# A nanobody against a SPOR domain-containing protein

Target, a SPOR domain-containing protein: MTKYILVLYMCSMLSNNCPSSHYPGYQFETHTSCVEYGYRLAYGTFKNLEEMEEFEQEYIENSKIVVKFECKEINVPKPIVPPAKPKTNA

Starting nanobody, numbered sequentially along the chain: QVQLQESGGGLVQAGGSLRLSCAASGSTFSRLFMGWYRQAPGKLRELVAAINTFGITYYADSVKGRFTISRDNAKNTVYLQMNSLKAEDTAVYYCNAFLALGLRFYDYWGQGTQVTVSS

Co-folded model of the target and the binder:
Amino acid sequence: MTKYILVLYMCSMLSNNCPSSHYPGYQFETHTSCVEYGYRLAYGTFKNLEEMEEFEQEYIENSKIVVKFECKEINVPKPIVPPAKPKTNA
Amino acid sequence: QVQLQESGGGLVQAGGSLRLSCAASGSTFSRLFMGWYRQAPGKLRELVAAINTFGITYYADSVKGRFTISRDNAKNTVYLQMNSLKAEDTAVYYCNAFLALGLRFYDYWGQGTQVTVSS
């Protein structure tokens, strides 16, 4: 069974490097729904960086910080024996 | 930094309702991405509902139309209203806060509250 997971990345466009990532556990049945939510989550996450503040805002600007996301396809194994109790993979 | 305390779990008949609460302390609540996860015995933990800092919600397909997540920033509390409960909703429900701080991501978890739906 194909699902899409949403992964966030903290990136610097100055260094072209993404040293941090986070998977909050969102799963989607379609790539489109994952992407639609990903834009909202990445935007909200970036706005939280503004709240961290005065000493971080200059760093954010100078290092060209951006929050990116990726929707990764995963295949969740189908139950082999019992028809009634599906397993989920997070 | 962030501490989460769930309440409101219990035993309920199928078709009934429960409201879970999660009180947060130790950070600016209005900037937390809040979520409810659940884990049934022998299963992986799954995201049930989430609400971002702008009030945009996410629901797992299995609970859409039955569950409602909301937040009250004045009380530093997030709620999960669970209606039309089914046996498959039986699980331990965990509150989660997600925070980006210092260019890192942090998850904070409550201890969980048991929800049991009897037929």
């Amino acid at each position: 069974m194909t699902k899409y997971i949403l992964v966030l990345y903290m990136c610097s466009m100055l260094s072209n490097n993404c040293p941090s990532s986070h998977y909050p556990g969102y799963q989607f049945e379609t790539h489109t729904s994952c992407v639609e939510y990903g834009y909202r989550l990445a935007y909200g996450t970036f706005k939280n960086l503004e709240e961290m503040e005065e000493f971080e805002q200059e760093y954010i600007e100078n290092s060209k910080i951006v929050v990116k996301f990726e929707c990764k396809e995963i295949n969740v194994p189908k139950p082999i024996v019992p028809p009634a109790k599906p397993k989920t993979n997070a | 930094q962030v501490q989460l305390q769930e309440s409101g779990g219990g035993l309920v008949q199928a078709g009934g309702s429960l409201r879970l609460s999660c009180a947060a302390s130790g950070s600016t609540f209005s900037r937390l991405f809040m979520g409810w996860y659940r884990q049934a015995p022998g299963k992986l933990r799954e995201l049930v509902a989430a609400i971002n800092t702008f009030g945009i919600t996410y629901y797992a397909d299995s609970v859409k139309g039955r569950f409602t997540i909301s937040r009250d920033n004045a009380k530093n509390t997030v709620y999960l209203q669970m209606n039309s409960l089914k046996a498959e909703d039986t699980a331990v429900y965990y509150c989660n806060a997600f925070l980006a701080l210092g260019l890192r991501f942090y998850d904070y978890w409550g201890q969980g509250t048991q929800v049991t739906v009897s037929s």

None of these binders has been made or tested, and all structures and binding effects are computed predictions.

## Phe98Trp

Grafting Phe98Trp onto the starting nanobody greatly improves its predicted grip on the target. In the binder's CDR3, Phe98 rests against target strand residues Leu8 and His22. Tryptophan keeps these partners and also reaches Pro24 in a loop and Leu41 in a helix, so its larger ring probably fills space that phenylalanine leaves open. Elsewhere, binder Ile56 meets target Tyr37, binder Ala100 meets target Met10, and binder Asp61 forms a salt bridge with target Lys3. This variant becomes the template for further mutations.

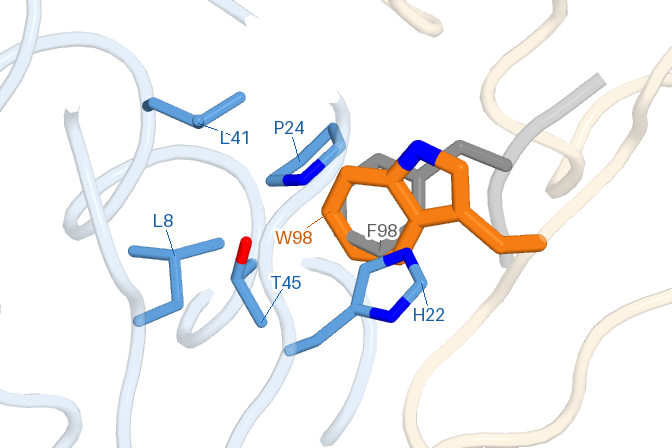
Phe98Trp beside target Leu8, His22, Pro24 and Leu41, with the old side chain gray, the new one orange and target residues blue. Each close-up shows one of several predicted models, with close polar atoms joined by dashes; the text counts only contacts that most of the models share.

## Ala100Ile

Introduce Ala100Ile and the result is a decline in predicted binding. Alanine at this CDR3 position touches target Met10, and isoleucine extends to Thr45 and Leu49 as well. However, binder Tyr37, Leu101 and Leu103 lose their packing against target Pro24, Met52 and Cys11, respectively. The branched side chain may make room for itself at its neighbors' expense. The template keeps alanine.

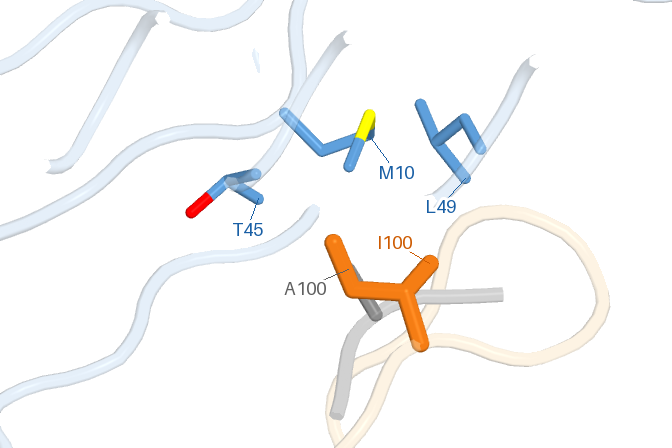
Ala100Ile with target Met10, Thr45 and Leu49.

## Phe33Gly, Tyr58Arg and Arg104Ala

For Phe33Gly, Tyr58Arg and Arg104Ala together, the computed change in binding is a large decrease. In the template, Phe33 of CDR1 lies against target Leu41 and Thr45, while Arg104 of CDR3 only grazes the target. Tyr58 of CDR2 nestles among target Tyr26, Phe28 and Tyr37 and hydrogen-bonds to the backbone of Gln27. A charged arginine may suit that aromatic cluster poorly, but the variant cannot be reliably placed on the target, and no single mutation can be blamed. None is kept.

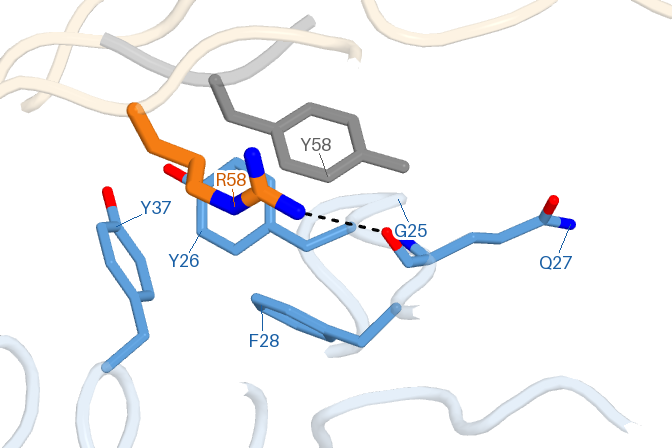
Tyr58Arg with target Tyr26, Gln27, Phe28 and Tyr37.

## Tyr58Phe, Leu103Tyr and Phe105His

The combination of Tyr58Phe, Leu103Tyr and Phe105His is expected to weaken binding severely. In the template's CDR3, Leu103 sits among target Met10, Cys11, Ser12, Pro19 and Ile65, with a backbone hydrogen bond to Ser20. Its neighbor Phe105 covers the target's strands at Leu8 to Met10 and Ser20 to His22. The mutations add polarity to both greasy side chains and remove the hydroxyl of binder Tyr58. Any of these changes could matter, but no dependable model of the complex emerges. The template stands.

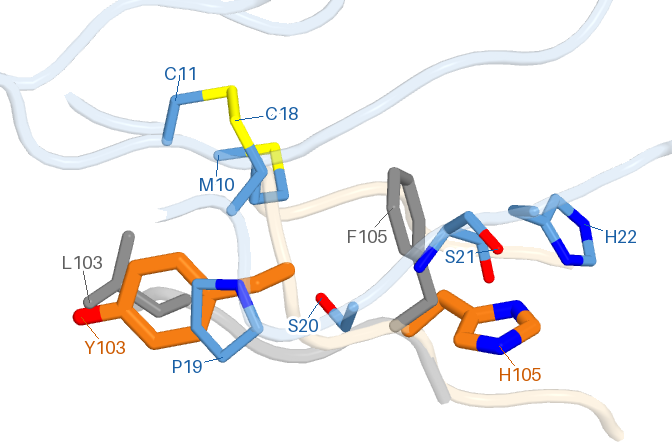
Leu103Tyr and Phe105His, laid onto the template's pose, with target Met10, Cys11, Pro19, Ser20 and His22.

## Phe54Leu and Ile56Thr

Built from the template, the variant with Phe54Leu and Ile56Thr is predicted to be neither a stronger nor a weaker binder. Both CDR2 positions face a target helix. Leucine keeps the phenylalanine's contact with target Gly44 and trades Lys47 for Tyr43, while threonine stays on target Tyr37 but no longer reaches Arg40. This region appears to tolerate somewhat smaller side chains, although the mutations could offset each other. The template is unchanged.

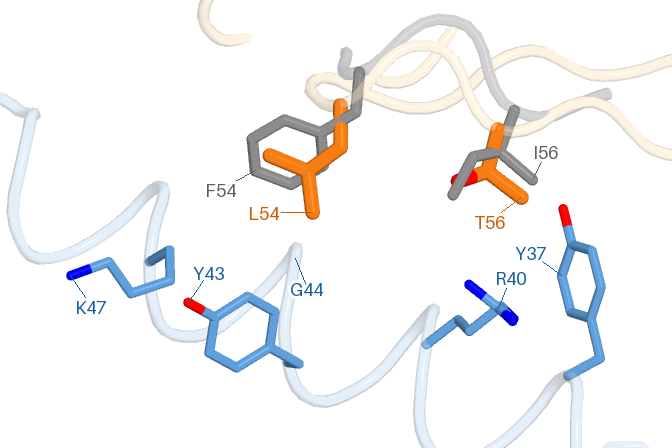
Phe54Leu and Ile56Thr with target Tyr37, Arg40, Tyr43, Gly44 and Lys47.

## Thr53Leu, Ile56Gly and Phe105Leu

The modelled complex with a binder bearing Thr53Leu, Ile56Gly and Phe105Leu is much looser than with the template. In CDR2, Leu53 touches target Asn48 just as threonine does, but Gly56 has no side chain to hold target Tyr37 and Arg40. Leu105 retains target Met10, Ser21 and His22 while giving up Leu8, Tyr9 and Ser20, and binder Trp98 slips off target Pro24. Thinner packing in both CDR2 and CDR3 is a plausible cause, and the variant is dropped.

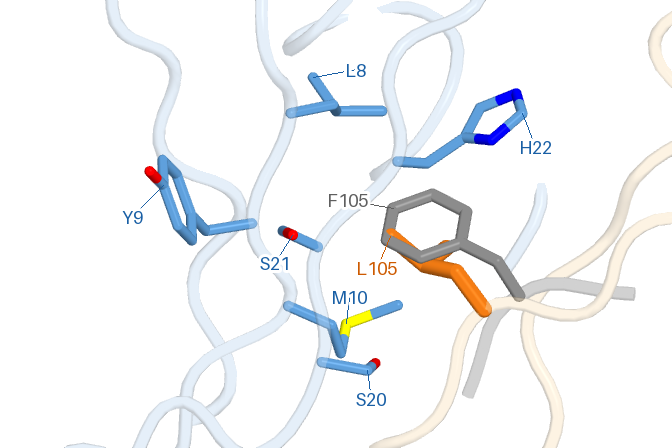
Phe105Leu with target Leu8, Tyr9, Met10, Ser20, Ser21 and His22.

## Arg31Lys and Ile56Phe

Grafting Arg31Lys and Ile56Phe onto the template improves its computed grip. Lys31 in CDR1 preserves the arginine's backbone hydrogen bond to target Asn48 and its contact with Met52, and adds a salt bridge to Glu51. Phe56 meets the same target residues as isoleucine, Tyr37 and Arg40, whose flat side chains may favor an aromatic partner. Either mutation could supply the gain, and both enter the template.

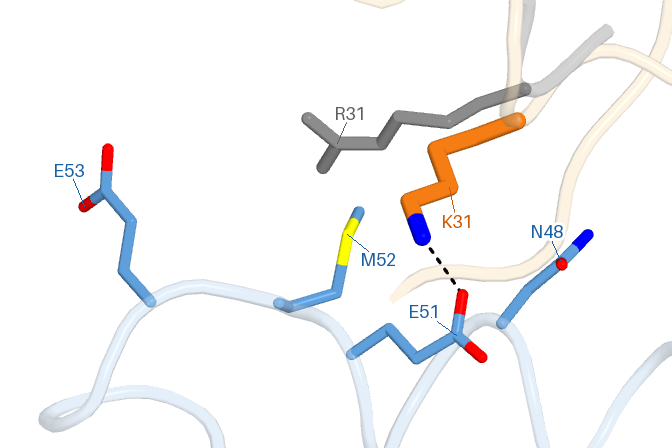
Arg31Lys with target Asn48, Glu51 and Met52.

## Leu103Gly

Introduce Leu103Gly and predicted binding declines. The leucine's packing in the target pocket between Met10, Pro19 and Ile65 disappears, and glycine merely brushes the surface nearby. The backbone hydrogen bond to target Ser20 now comes from binder Phe105, and binder Lys31 gains one to the backbone of target Glu51. These bonds apparently cannot make up for a vacated, largely nonpolar pocket. Leucine stays.

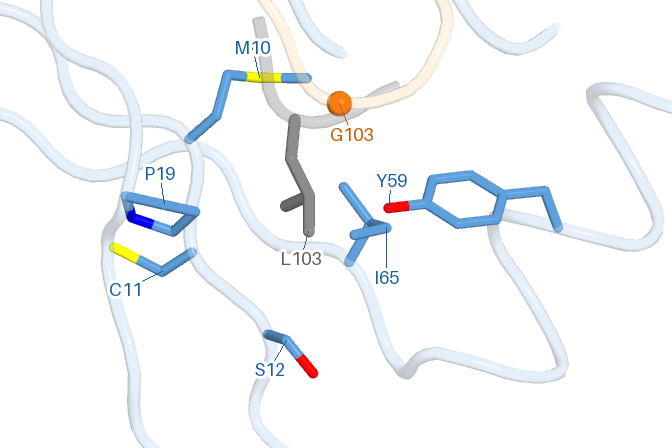
Leu103Gly with target Met10, Cys11, Ser12, Pro19 and Ile65.

## Phe105Trp

For Phe105Trp, the computed change in binding is a decrease. Tryptophan keeps all the phenylalanine's partners, reaches target Thr45 and hydrogen-bonds to target Ser20, while binder Phe33 picks up target Gly44. Yet binder Ala100 loses target Met10, and binder Leu103 loses target Cys11 and Ser12. The enlargement that helps at position 98 seems here to crowd the rest of CDR3 out of position. The template retains phenylalanine.

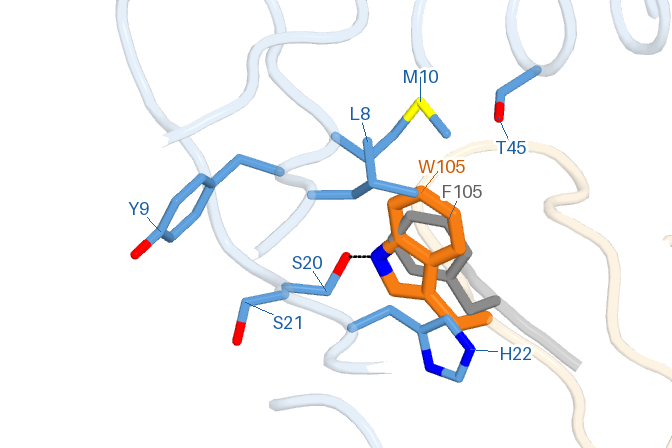
Phe105Trp with target Leu8, Met10, Ser20, His22 and Thr45.

## Tyr58Phe and Gly102Pro

Tyr58Phe with Gly102Pro is expected to weaken binding. Phe58 remains in the target's aromatic cluster but lacks the hydroxyl to bond with the Gln27 backbone. In CDR3, where Gly102 makes only glancing contact, proline presses on target Leu49, Tyr59, Ile60 and Ile65. The binder's framework also picks up contacts with the target's proline-rich tail.

Against these gains, binder Leu103 loses target Met10 and its backbone bond to Ser20, and the salt bridge from binder Asp61 to target Lys3 breaks. A rigid proline may distort the loop, but its effect cannot be separated from that of the missing hydroxyl. Neither mutation is kept.

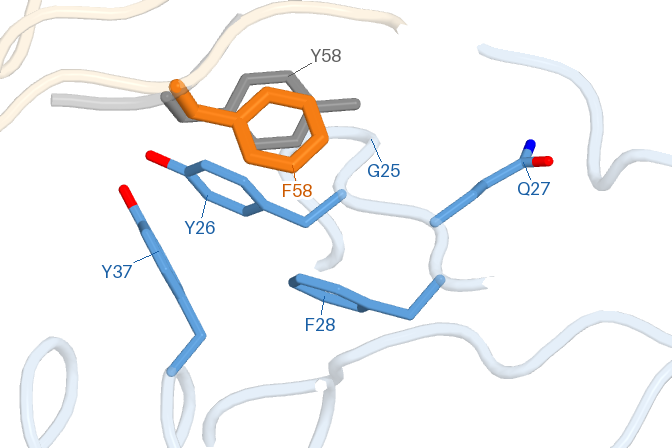
Tyr58Phe with target Tyr26, Gln27, Phe28 and Tyr37.

## Leu101Asp and Asp107Ser

The variant built with Leu101Asp and Asp107Ser is predicted to be a weaker binder than the template. Both mutations lie in CDR3. Asp101 still touches target Met52, but it brings a negative charge to a stretch of the target rich in glutamate. Ser107 fails to maintain the aspartate's contact with target His22. Repulsion, the lost contact or both could be responsible, and the template stays as it is.

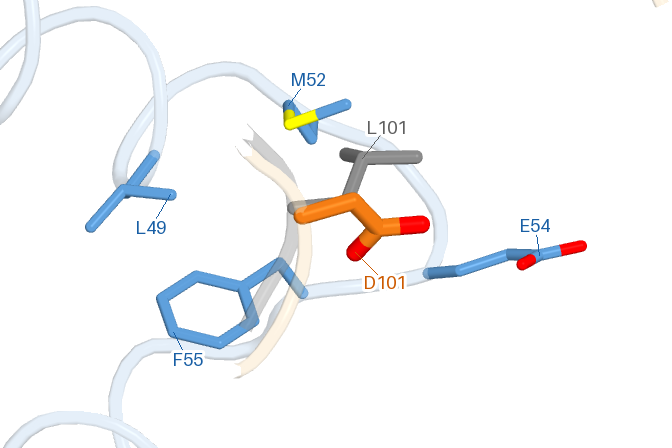
Leu101Asp with target Leu49, Met52, Glu54 and Phe55.

## Leu103Ser

With Leu103Ser, the modelled complex is far looser than with the template. Serine touches and hydrogen-bonds to target Tyr59 but abandons the leucine's pocket, and the backbone bond to target Ser20 again passes to binder Phe105. As with glycine, lost hydrophobic packing is the likely cost, though the contacts do not explain why serine fares worse. The variant is discarded.

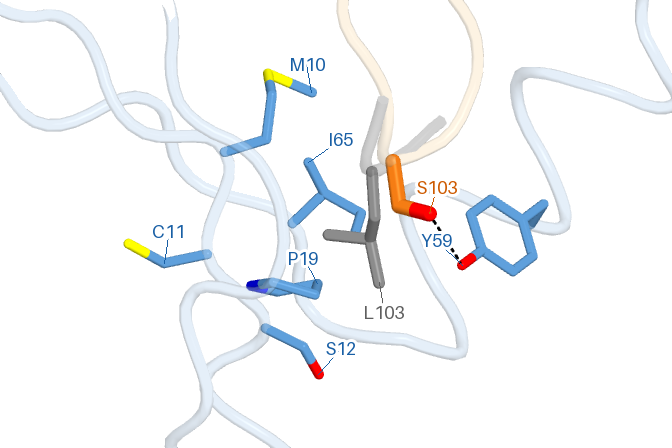
Leu103Ser with target Met10, Pro19, Tyr59 and Ile65.

## Thr57Ile and Phe105Pro

Grafting Thr57Ile and Phe105Pro onto the template sharply loosens its predicted grip. Thr57 in CDR2 has only a marginal contact with target Tyr37, whereas Phe105 spreads across the target's strands. Proline removes that aromatic ring and constrains the backbone, making it the likelier cause. The variant's position on the target is too uncertain to confirm this, and neither mutation goes forward.

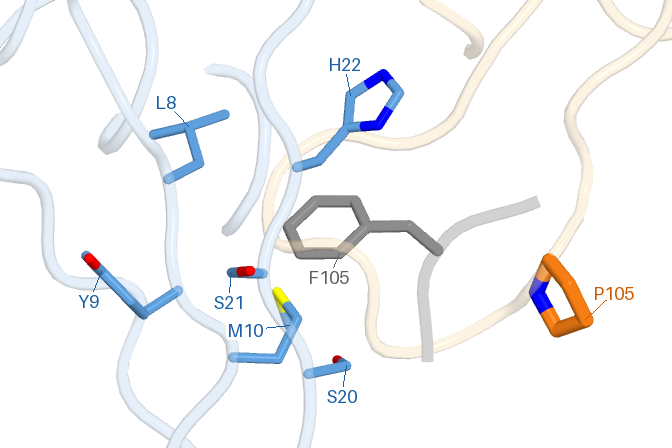
Phe105Pro, laid onto the template's pose, with target Leu8, Tyr9, Met10, Ser20, Ser21 and His22.

## Phe56Tyr and Arg104Leu

Introduce Phe56Tyr and Arg104Leu and there is no appreciable shift in predicted binding. Tyr56 keeps the ring against target Tyr37 and Arg40 and adds a hydrogen bond to Arg40, which may be worth little if it only replaces bonds to water. Leu104, like the arginine it replaces, just skims target Met10 and Ser20. The template is retained.

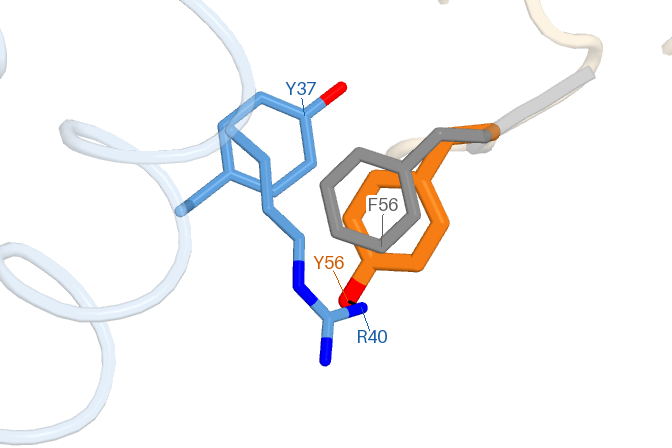
Phe56Tyr with target Tyr37 and Arg40.

## Lys31His, Gly102Trp and Phe105Ser

For Lys31His, Gly102Trp and Phe105Ser, the computed change in binding is a steep decrease. His31 keeps the backbone bond to target Asn48 but loses the salt bridge to Glu51. Trp102 moves onto target Met10, Cys11, Ser12, Pro19 and Ile65, the very pocket that binder Leu103 uses, and both Leu103 and Ala100 lose target Met10. Ser105 holds only target His22, to which it hydrogen-bonds. The tryptophan seems to compete for an occupied site while the serine uncovers the strands, though their shares in the loss are unknown. The variant is set aside.

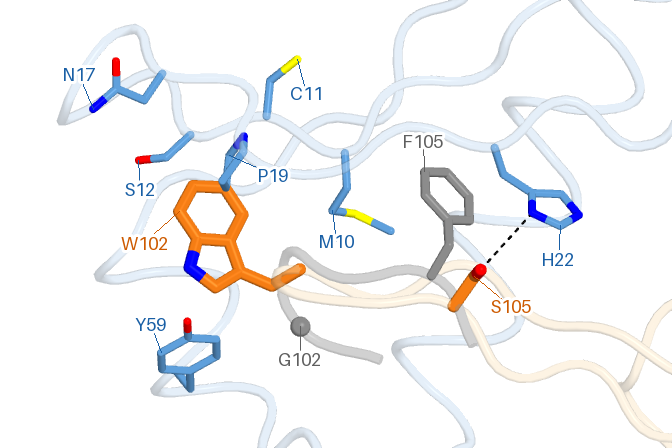
Gly102Trp and Phe105Ser with target Met10, Cys11, Ser12, Pro19 and His22.

## Lys31Arg, Phe33Val and Leu101Arg

Together, Lys31Arg, Phe33Val and Leu101Arg are expected to improve binding. Arg101 keeps the leucine's contact with target Met52 and adds a salt bridge to Glu56. The restored Arg31 stays on target Asn48 and Met52 but gives up the bridge to Glu51. Val33 withdraws from target Leu41, Thr45 and Asn48 and only brushes Tyr26, while binder Phe54 gains target Tyr43.

A positive charge at position 101 is an attractive explanation, consistent with the decline in the variant carrying aspartate there, but neither mutation is examined alone. All three changes enter the template.

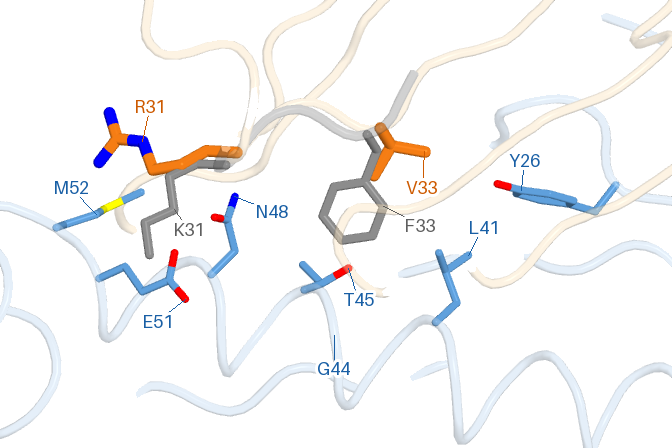
Lys31Arg and Phe33Val with target Tyr26, Leu41, Thr45, Asn48, Glu51 and Met52.

## Thr57Lys and Leu103Gln

Built from this template, the variant with Thr57Lys and Leu103Gln is the weaker binder by prediction. Lys57 has as little contact with target Tyr37 as threonine does. Gln103 keeps target Pro19, Ile65 and the backbone bond to Ser20, and adds a hydrogen bond to Tyr59, but it loses Met10, Cys11 and Ser12. Incomplete filling of the pocket probably matters most, as with glycine and serine, although the lysine may contribute. Neither mutation is adopted.

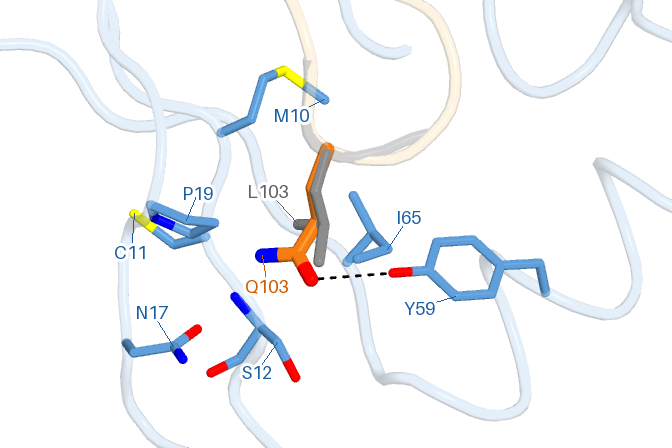
Leu103Gln with target Met10, Cys11, Ser12, Pro19, Tyr59 and Ile65.

## What the target wants from a binder

The best design carries Phe33Val, Ile56Phe, Phe98Trp and Leu101Arg, with position 31 back at its original arginine. Its interface is modelled with confidence, and it is predicted to bind far better than the starting nanobody.

Final sequence: QVQLQESGGGLVQAGGSLRLSCAASGSTFSRLVMGWYRQAPGKLRELVAAINTFGFTYYADSVKGRFTISRDNAKNTVYLQMNSLKAEDTAVYYCNAWLARGLRFYDYWGQGTQVTVSS

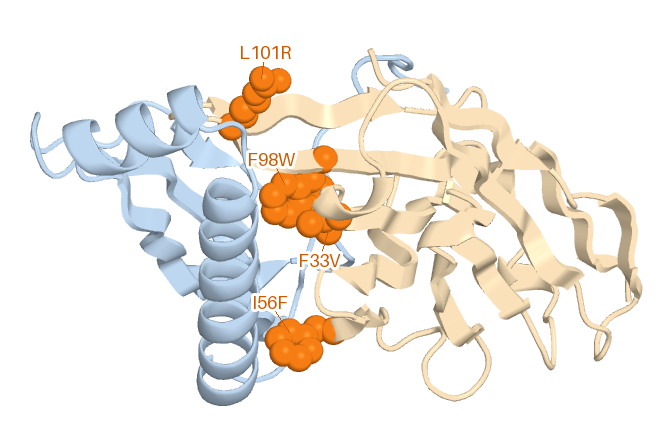
The final complex, with the target pale blue, the binder pale orange and side chains that differ from the start as orange spheres.

The predictions favor a CDR3 whose hydrophobic side chains are closely matched to the available space. Binder position 98 prefers tryptophan, spanning target Leu8, His22, Pro24 and Leu41. Position 103 prefers leucine in the pocket by target Met10, Pro19 and Ile65, and position 105 prefers phenylalanine across the strands. A small Ala100 and a flexible Gly102 appear to let these anchors settle.

Around this core, the evidence comes from combined mutations. It favors binder Tyr58 in the target's aromatic cluster, bonded to the Gln27 backbone, and an aromatic residue at binder position 56 against target Arg40. Basic residues at binder positions 31 and 101 seem to suit the acidic stretch around target Glu51 and Glu56. Binder positions 33, 54 and 104 appear more tolerant.

The predictions argue against small or polar residues at binder positions 103 and 105, extra bulk at 100, 102 or 105, proline at 102 or 105, and probably negative charge at 101. On this target, a new contact or hydrogen bond seldom improves predicted binding if it costs the hydrophobic packing already in place.